Designing a minibinder against toxin ParE1/3/4

The target is toxin ParE1/3/4 from Devosia enhydra, or possibly one domain of it. The site is a mostly helical surface, bordered by a strand near the N-terminus, where hydrophobic and charged side chains mingle.

Target sequence: MRLRTSLPAKTDIKRLYRASILNFGLAQADRYYDGLDRHLQHIARFPSYGTLRPDLGNLRLSRYGSHHVIYRVDENEIVVLRVLHGHQDVGDAF

Starting binder, 93 residues: DDEDEETEDERRRRRRLRRFRRFLLRRMRRLLRKVVEQVFRDGDEDLQELFDEVVDARVDVFFTYRYAESEEELEAAEEVLEALEARFEELEA

Predicted complex (target, then binder):
């Protein structure tokens, strides 16, 4: 299934990537990015992988590292909505 | 057969776009490495702004190609990268 990254999710990823470079160096940040990409490819192959959150609508949550990938499964595509740190309240992000 | 020929042309186009994207990502990583080294040395506000812009541009290319197939987007990203490279050279001097 096709997967698309929303503008808010891109902003989240930019923040994550920048922080990873500054805290752990470029090589470590790139490894995290490669892992995130593989995680998104897995979701694209298995759209029901993430835990459904009916209290937030048709959203699903999937953990990657210390972050949650939040996505929606539409008829023809998956939309990644946010990539949030595990300490953030998912409800407040929506 | 016309559908087969169109499919082969589309496959060839996708391979070209993947190579182009990979090339841009490698150039951006090289620029980013140079910028990070200077930021840790100097901490200059102009270098910190350049760092943020290179990060933004690289993330846009990383995910745009994978989930959007647009040569125009990659060409625009190349123009952004060239401007950032020129700005770094100016700051380095």
């Amino acid at each position: 299934m096709r997967l698309r990254t929303s503008l808010p999710a891109k902003t989240d990823i930019k923040r994550l990537y920048r922080a990873s470079i500054l805290n752990f160096g470029l090589a470590q940040a790139d490894r995290y990015y490669d892992g995130l990409d593989r995680h998104l490819q897995h979701i694209a192959r298995f759209p029901s992988y993430g835990t459904l959150r009916p209290d937030l609508g048709n959203l699903r949550l999937s953990r990657y590292g210390s972050h949650h990938v939040i996505y929606r499964v539409d008829e023809n595509e998956i939309v990644v909505l946010r990539v949030l740190h595990g300490h953030q309240d998912v409800g407040d992000a929506f | 057969d016309d559908e087969d020929e169109e499919t082969e042309d589309e496959r060839r186009r996708r391979r070209r776009l993947r190579r182009f994207r990979r090339f841009l990502l490698r150039r951006m990583r090289r620029l980013l490495r140079k910028v990070v080294e200077q930021v840790f040395r100097d901490g200059d506000e102009d270098l910190q702004e350049l760092f943020d812009e290179v990060v933004d541009a690289r993330v846009d290319v990383f995910f745009t190609y994978r989930y959007a197939e647009s040569e125009e987007e990659l060409e625009a990203a190349e123009e952004v990268l060239e401007a950032l490279e020129a700005r770094f050279e100016e700051l380095e001097a």

All structures and binding outcomes here are computed, not measured. Each mutant is made from the best design so far, the incumbent, and compared with it.

Q: What happens with tyrosine in place of the binder's Phe40 and alanine in place of Val59?

A: The pair brings a predicted loss. Phe40, in the first helix, rests on target Leu22, which tyrosine only grazes. Val59, in the second, lies against target Ile13, Lys14 and Tyr17, while alanine keeps just Lys14. Both swaps thin the packing, so either could be responsible.

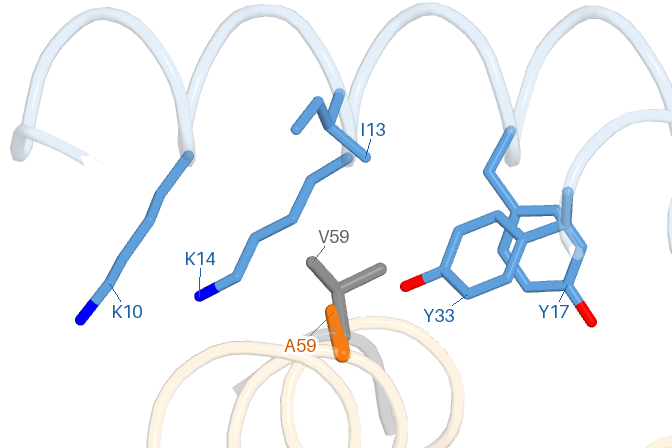
Alanine in place of Val59 near target Ile13, Lys14 and Tyr17, with the old side chain gray, the new one orange and target residues blue. In every panel, a dashed line is a polar contact in that particular model; the text follows the consensus of the predictions, so the two can differ.

Q: How about tyrosine in place of Phe51 and asparagine in place of Asp60, both in the binder's second helix?

A: This mutant is a far poorer predicted binder. Phe51 covers target Arg18, Ile21 and Leu22. Tyrosine hydrogen-bonds to the Arg18 backbone but leaves the two hydrophobic residues. Neutral asparagine gives up Asp60's salt bridge to target Lys14. Either change may be costly.

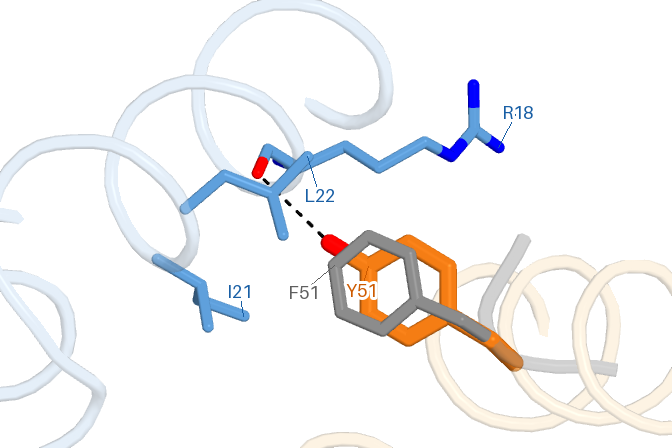
Tyrosine in place of Phe51, with target Arg18, Ile21 and Leu22.

Q: What does leucine in place of the binder's Val55 do?

A: It comes out behind in the prediction. Valine touches target Tyr17, and leucine also reaches Lys14 and Arg18. However, binder Phe51 loses target Leu22 and nearby salt bridges rearrange, suggesting that the added bulk disturbs its neighbours.

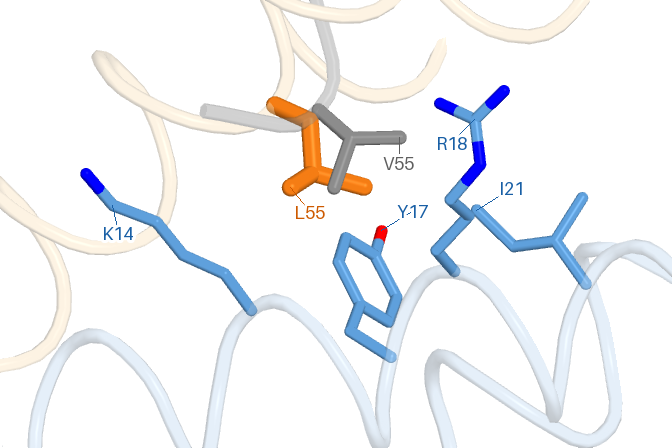
Leucine in place of Val55, with target Lys14, Tyr17 and Arg18.

Q: And valine in place of Leu47, in the binder's second helix?

A: The result is a predicted gain, and this mutant becomes the incumbent. Neither side chain touches the target consistently, and binder Arg66 and Tyr67 even lose hydrogen bonds to it. The contacts do not explain the gain.

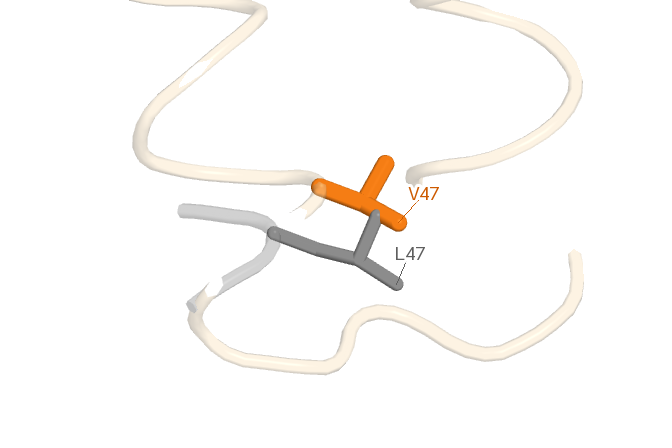
Valine in place of Leu47, with no target residue close enough to draw.

Q: Does lysine in place of Arg33, in the binder's first helix, make a difference?

A: The prediction is essentially level, so Arg33 stays. Both long, positive side chains lean on target Leu26, a contact that seems not to need arginine's particular tip.

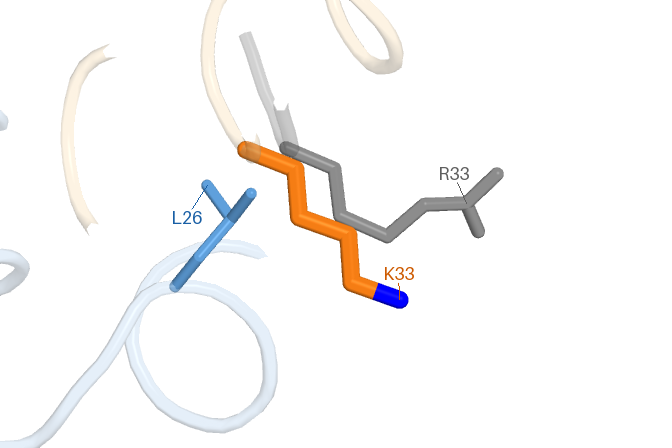
Lysine in place of Arg33, with target Leu26.

Q: Next door, what follows from phenylalanine in place of the binder's Leu32?

A: A large predicted loss follows. Leucine nestles against target Tyr17 and Leu26, whereas the mutant cannot be placed on the target with confidence. The rigid ring may be too big, though there are no reliable contacts to check.

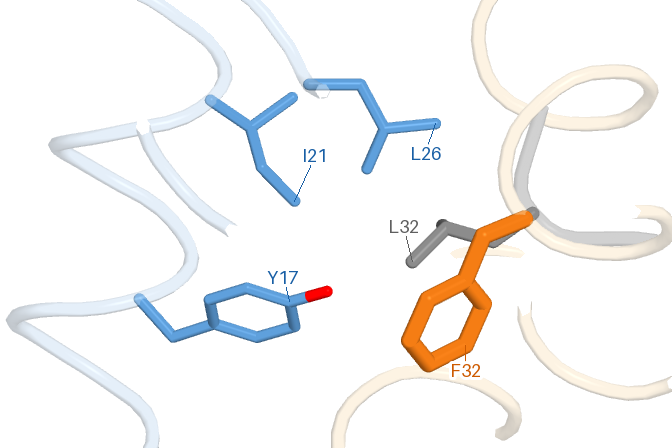
Phenylalanine in place of Leu32, with target Tyr17, Ile21 and Leu26.

Q: What about glutamine in place of the binder's own Arg18, together with lysine in place of Arg58?

A: This is a better predicted binder, and both swaps carry forward. Position 18, in the first helix, makes no lasting target contact either way. In the second helix, Lys58 preserves arginine's hydrogen bond to target Tyr17 and salt bridge to Asp30, and adds packing against Tyr17. That snugger fit may help, but the two swaps cannot be separated.

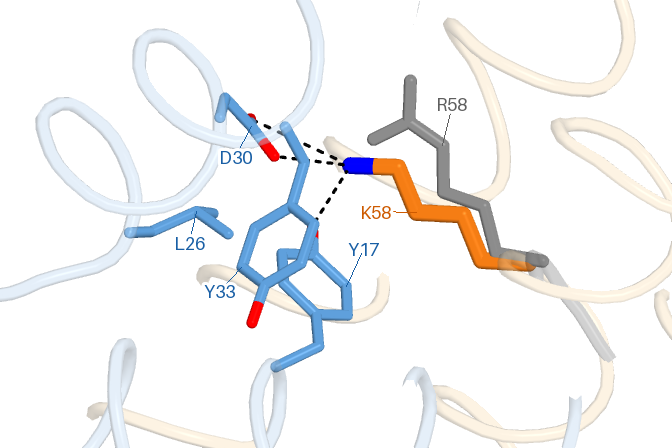
Lysine in place of Arg58, with target Tyr17 and Asp30.

Q: How does the binder fare with alanine in place of Arg33 and glutamate in place of Phe40?

A: It roughly ties in the prediction, and the incumbent stands. Alanine scarcely reaches target Leu26, and glutamate abandons Leu22. Both original contacts may be dispensable, although new contact between binder Arg66 and target Gln41 could mask a cost.

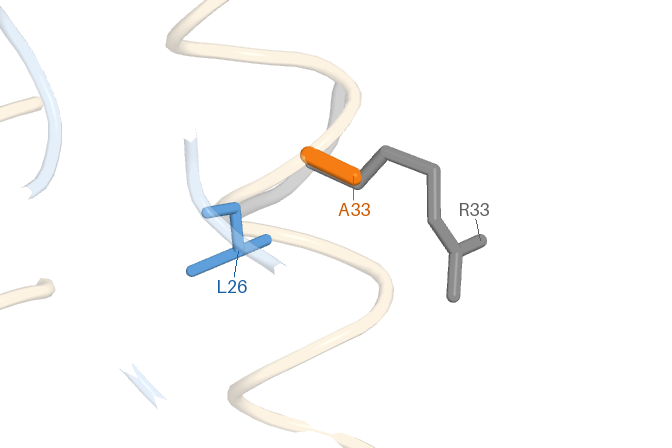
Alanine in place of Arg33, with target Leu26.

Q: What comes of phenylalanine in place of the binder's Val55?

A: The mutant falls far behind in the prediction. Valine sits against target Tyr17, but with the ring no trustworthy binding arrangement emerges. Together with the leucine result, this suggests little spare room here.

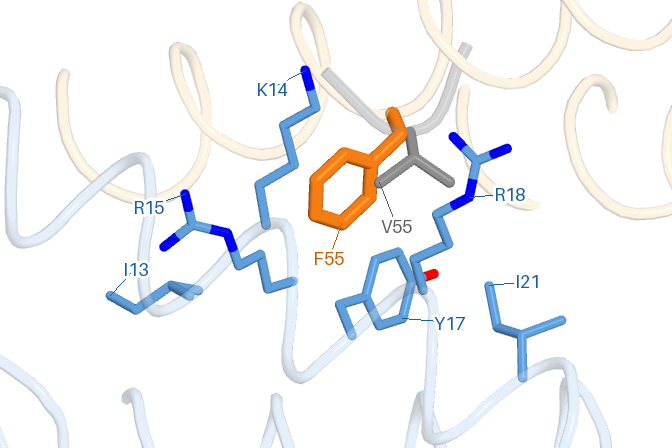
Phenylalanine in place of Val55, with target Lys14, Tyr17, Arg18 and Ile21.

Q: What if the binder has glycine in place of Leu32?

A: The predicted loss is large. Leucine packs against target Tyr17, Ile21 and Leu26, while glycine merely brushes Leu26. Binder Val36 and Phe40 lose their contacts too. Glycine probably leaves a gap and may loosen the helix. Since phenylalanine also fares badly, this spot seems to want a medium-sized hydrophobe.

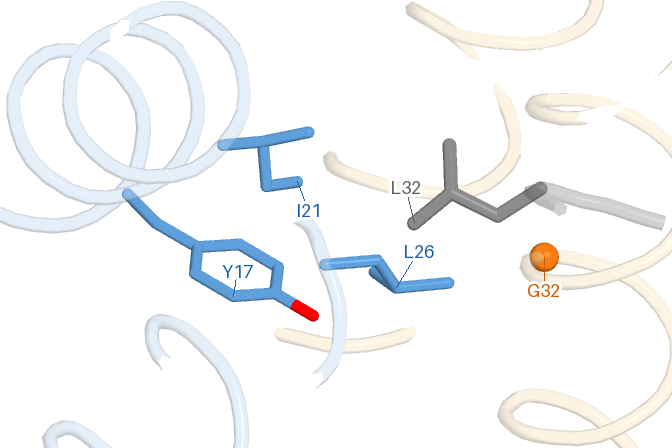
Glycine in place of Leu32, with target Tyr17, Ile21 and Leu26.

Q: What is the effect of arginine in place of the binder's Phe63 and proline in place of Glu69?

A: Together they make a much poorer predicted binder. Phe63, late in the second helix, contacts target Ile13, Tyr33, Asp37 and Leu40. Glu69, in the following loop, forms a salt bridge with target Arg2. Neither replacement holds a contact, and the binder shifts position. A charge probably suits that largely hydrophobic patch badly, but proline may share the blame.

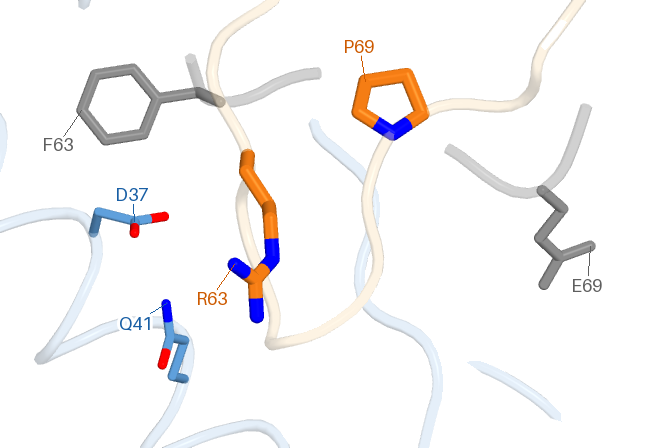
Arginine in place of Phe63 and proline in place of Glu69 near target Asp37 and Gln41, with the old binder laid onto the new pose.

Q: How does methionine in place of the binder's Phe63 compare?

A: Predicted binding hardly changes, and Phe63 stays. Methionine keeps target Ile13, Tyr33 and Leu40, trading Asp37 for Leu36. In this design, a flexible hydrophobe apparently covers the patch about as well as the ring.

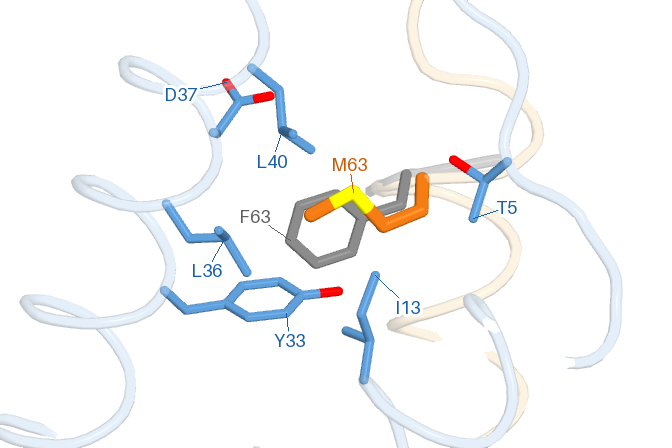
Methionine in place of Phe63, with target Ile13, Tyr33, Leu36 and Leu40.

Q: What happens with aspartate in place of Thr64, at the end of the binder's second helix?

A: It comes out ahead in the prediction and takes over as incumbent. Threonine only skims target Lys10, while aspartate packs against it and forms a salt bridge. Pairing these opposite charges is the likely source of the gain.

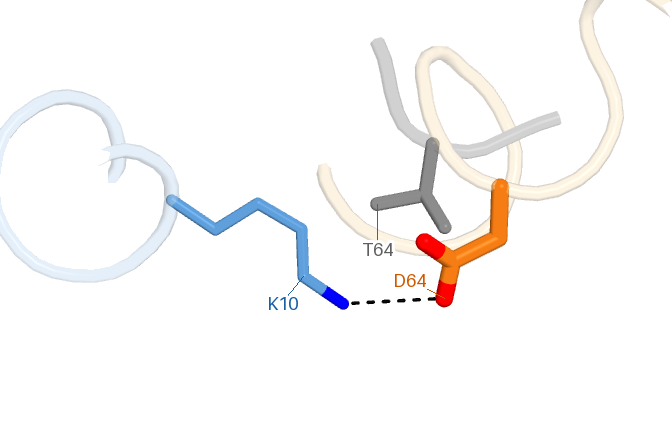
Aspartate in place of Thr64, with target Lys10.

Q: And alanine in place of the binder's Asp46, with asparagine in place of Ala68?

A: The prediction is about even, so neither swap is kept. Position 46, in the second helix, and position 68, in the loop, have no persistent target contact before or after. Elsewhere, binder Lys58 and Val59 gain contacts while Arg66 and Tyr67 lose some, perhaps cancelling out.

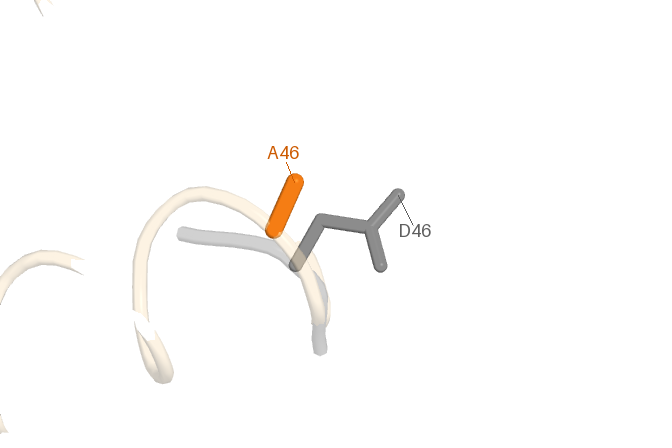
Alanine in place of Asp46, with no target residue close enough to draw.

Q: Does leucine in place of the binder's Arg33 matter?

A: There is no clear predicted change, and the incumbent remains. Leucine lies on target Leu26 just as arginine does, so the positive charge appears unimportant here.

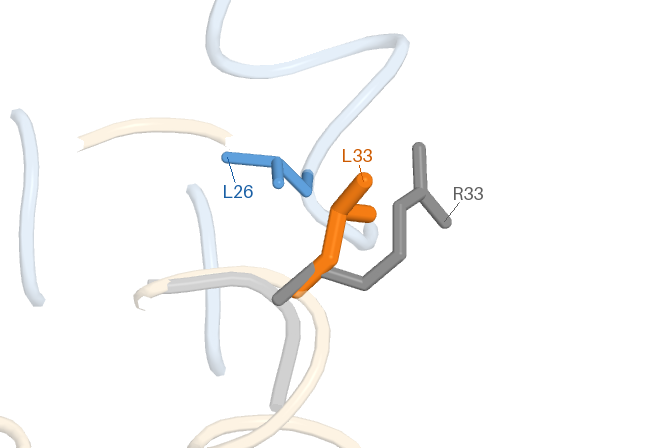
Leucine in place of Arg33, with target Leu26.

Q: With Asp64 now in the binder, what does methionine in place of Phe63 do?

A: It gives a predicted loss. In this incumbent the ring touches target Thr5, Ile13, Tyr33 and Leu40, and methionine retains only Ile13. Given the earlier tie, methionine's ability to fill this patch seems to depend on its surroundings.

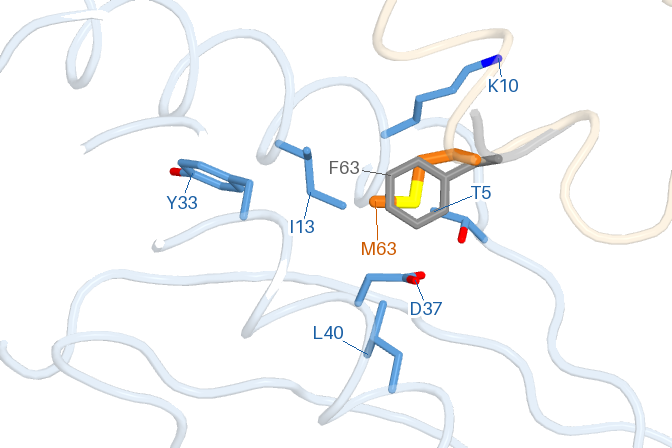
Methionine in place of Phe63, with target Thr5, Ile13, Tyr33 and Leu40.

Q: How about isoleucine in place of the binder's Lys58?

A: The mutant is a poorer predicted binder. Lysine hydrogen-bonds to target Tyr17, which isoleucine hardly touches. Lacking both reach and a polar tip, isoleucine probably cannot do the job that lysine and arginine share.

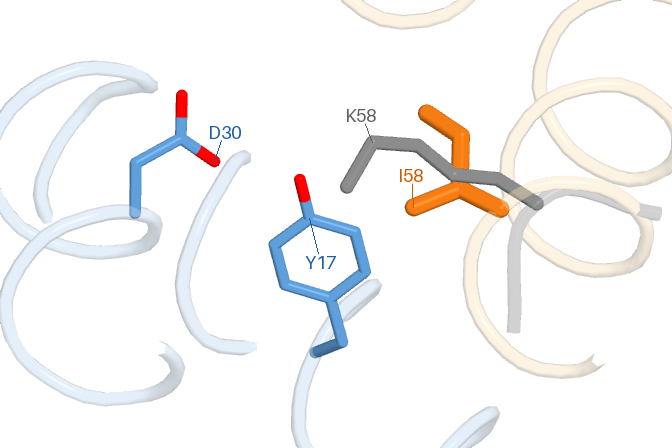
Isoleucine in place of Lys58, with target Tyr17 and Asp30.

Q: What results from methionine in place of the binder's Phe63 plus arginine in place of Glu71?

A: The pair comes out behind in the prediction. Methionine holds target Thr5, Ile13 and Leu40 but loses Tyr33. Position 71, in the third helix, has no sustained target contact in either form. Methionine alone is unfavorable in this incumbent, so it may account for the loss.

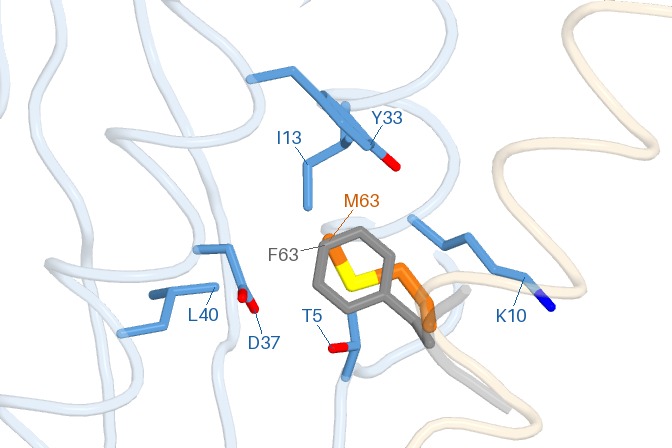
Methionine in place of Phe63, with target Thr5, Ile13, Tyr33 and Leu40.

Q: What about alanine in place of Val80, in the binder's third helix?

A: Predicted binding holds steady, and Val80 stays. Neither side chain engages the target, which fits the lack of effect.

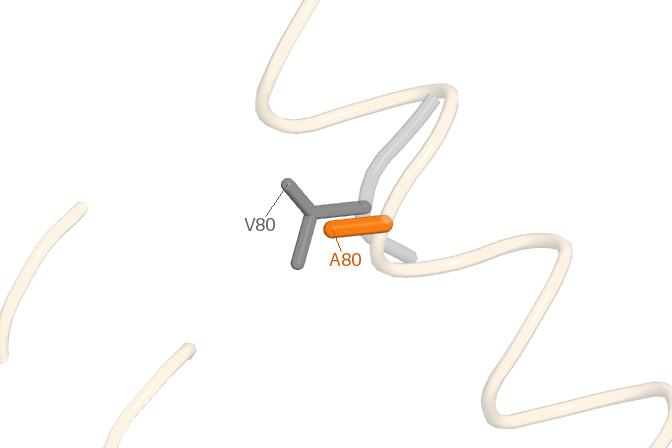
Alanine in place of Val80, with no target residue close enough to draw.

The best design overall carries glutamine in place of Arg18, valine in place of Leu47, lysine in place of Arg58 and aspartate in place of Thr64. It is a far better predicted binder than the start, with a confidently modelled interface.

Final sequence: DDEDEETEDERRRRRRLQRFRRFLLRRMRRLLRKVVEQVFRDGDEDVQELFDEVVDAKVDVFFDYRYAESEEELEAAEEVLEALEARFEELEA

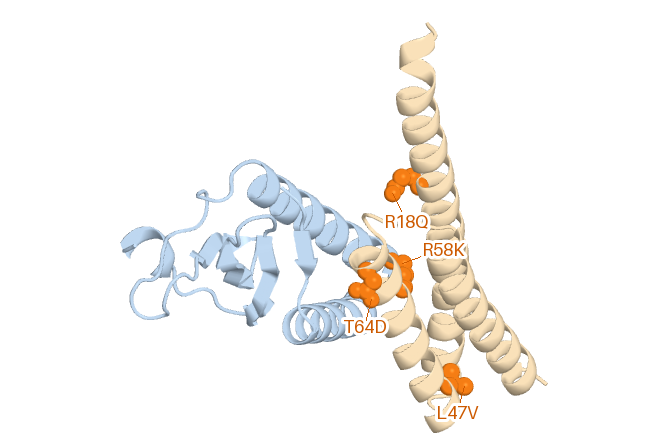
The final complex, with the target pale blue, the binder pale orange and side chains that differ from the start as orange spheres.

The predictions favor closely fitted hydrophobes on the binder's first two helices. They prefer leucine at 32, beside target Tyr17 and Leu26, and compact valine at 55. Phenylalanine is the most dependable choice tried at 63, against target Ile13, Tyr33 and Leu40. Binder Phe51 and Val59 also look worth keeping, though each is changed only in a pair.

Around that packing, the predictions favor matched polar partners: aspartate at binder position 64 for target Lys10, and a long hydrogen-bond donor such as lysine at 58 for target Tyr17. Binder Arg29, Asp52, Asp60, Arg66 and Glu69 form further modelled salt bridges, none tested alone. Valine is preferred at 47 for reasons the contacts leave open, while position 33 is tolerant. The swaps to avoid, by these predictions, are extra bulk at 55, a ring or glycine at 32, a branched hydrophobe at 58 and, probably, a positive charge at 63.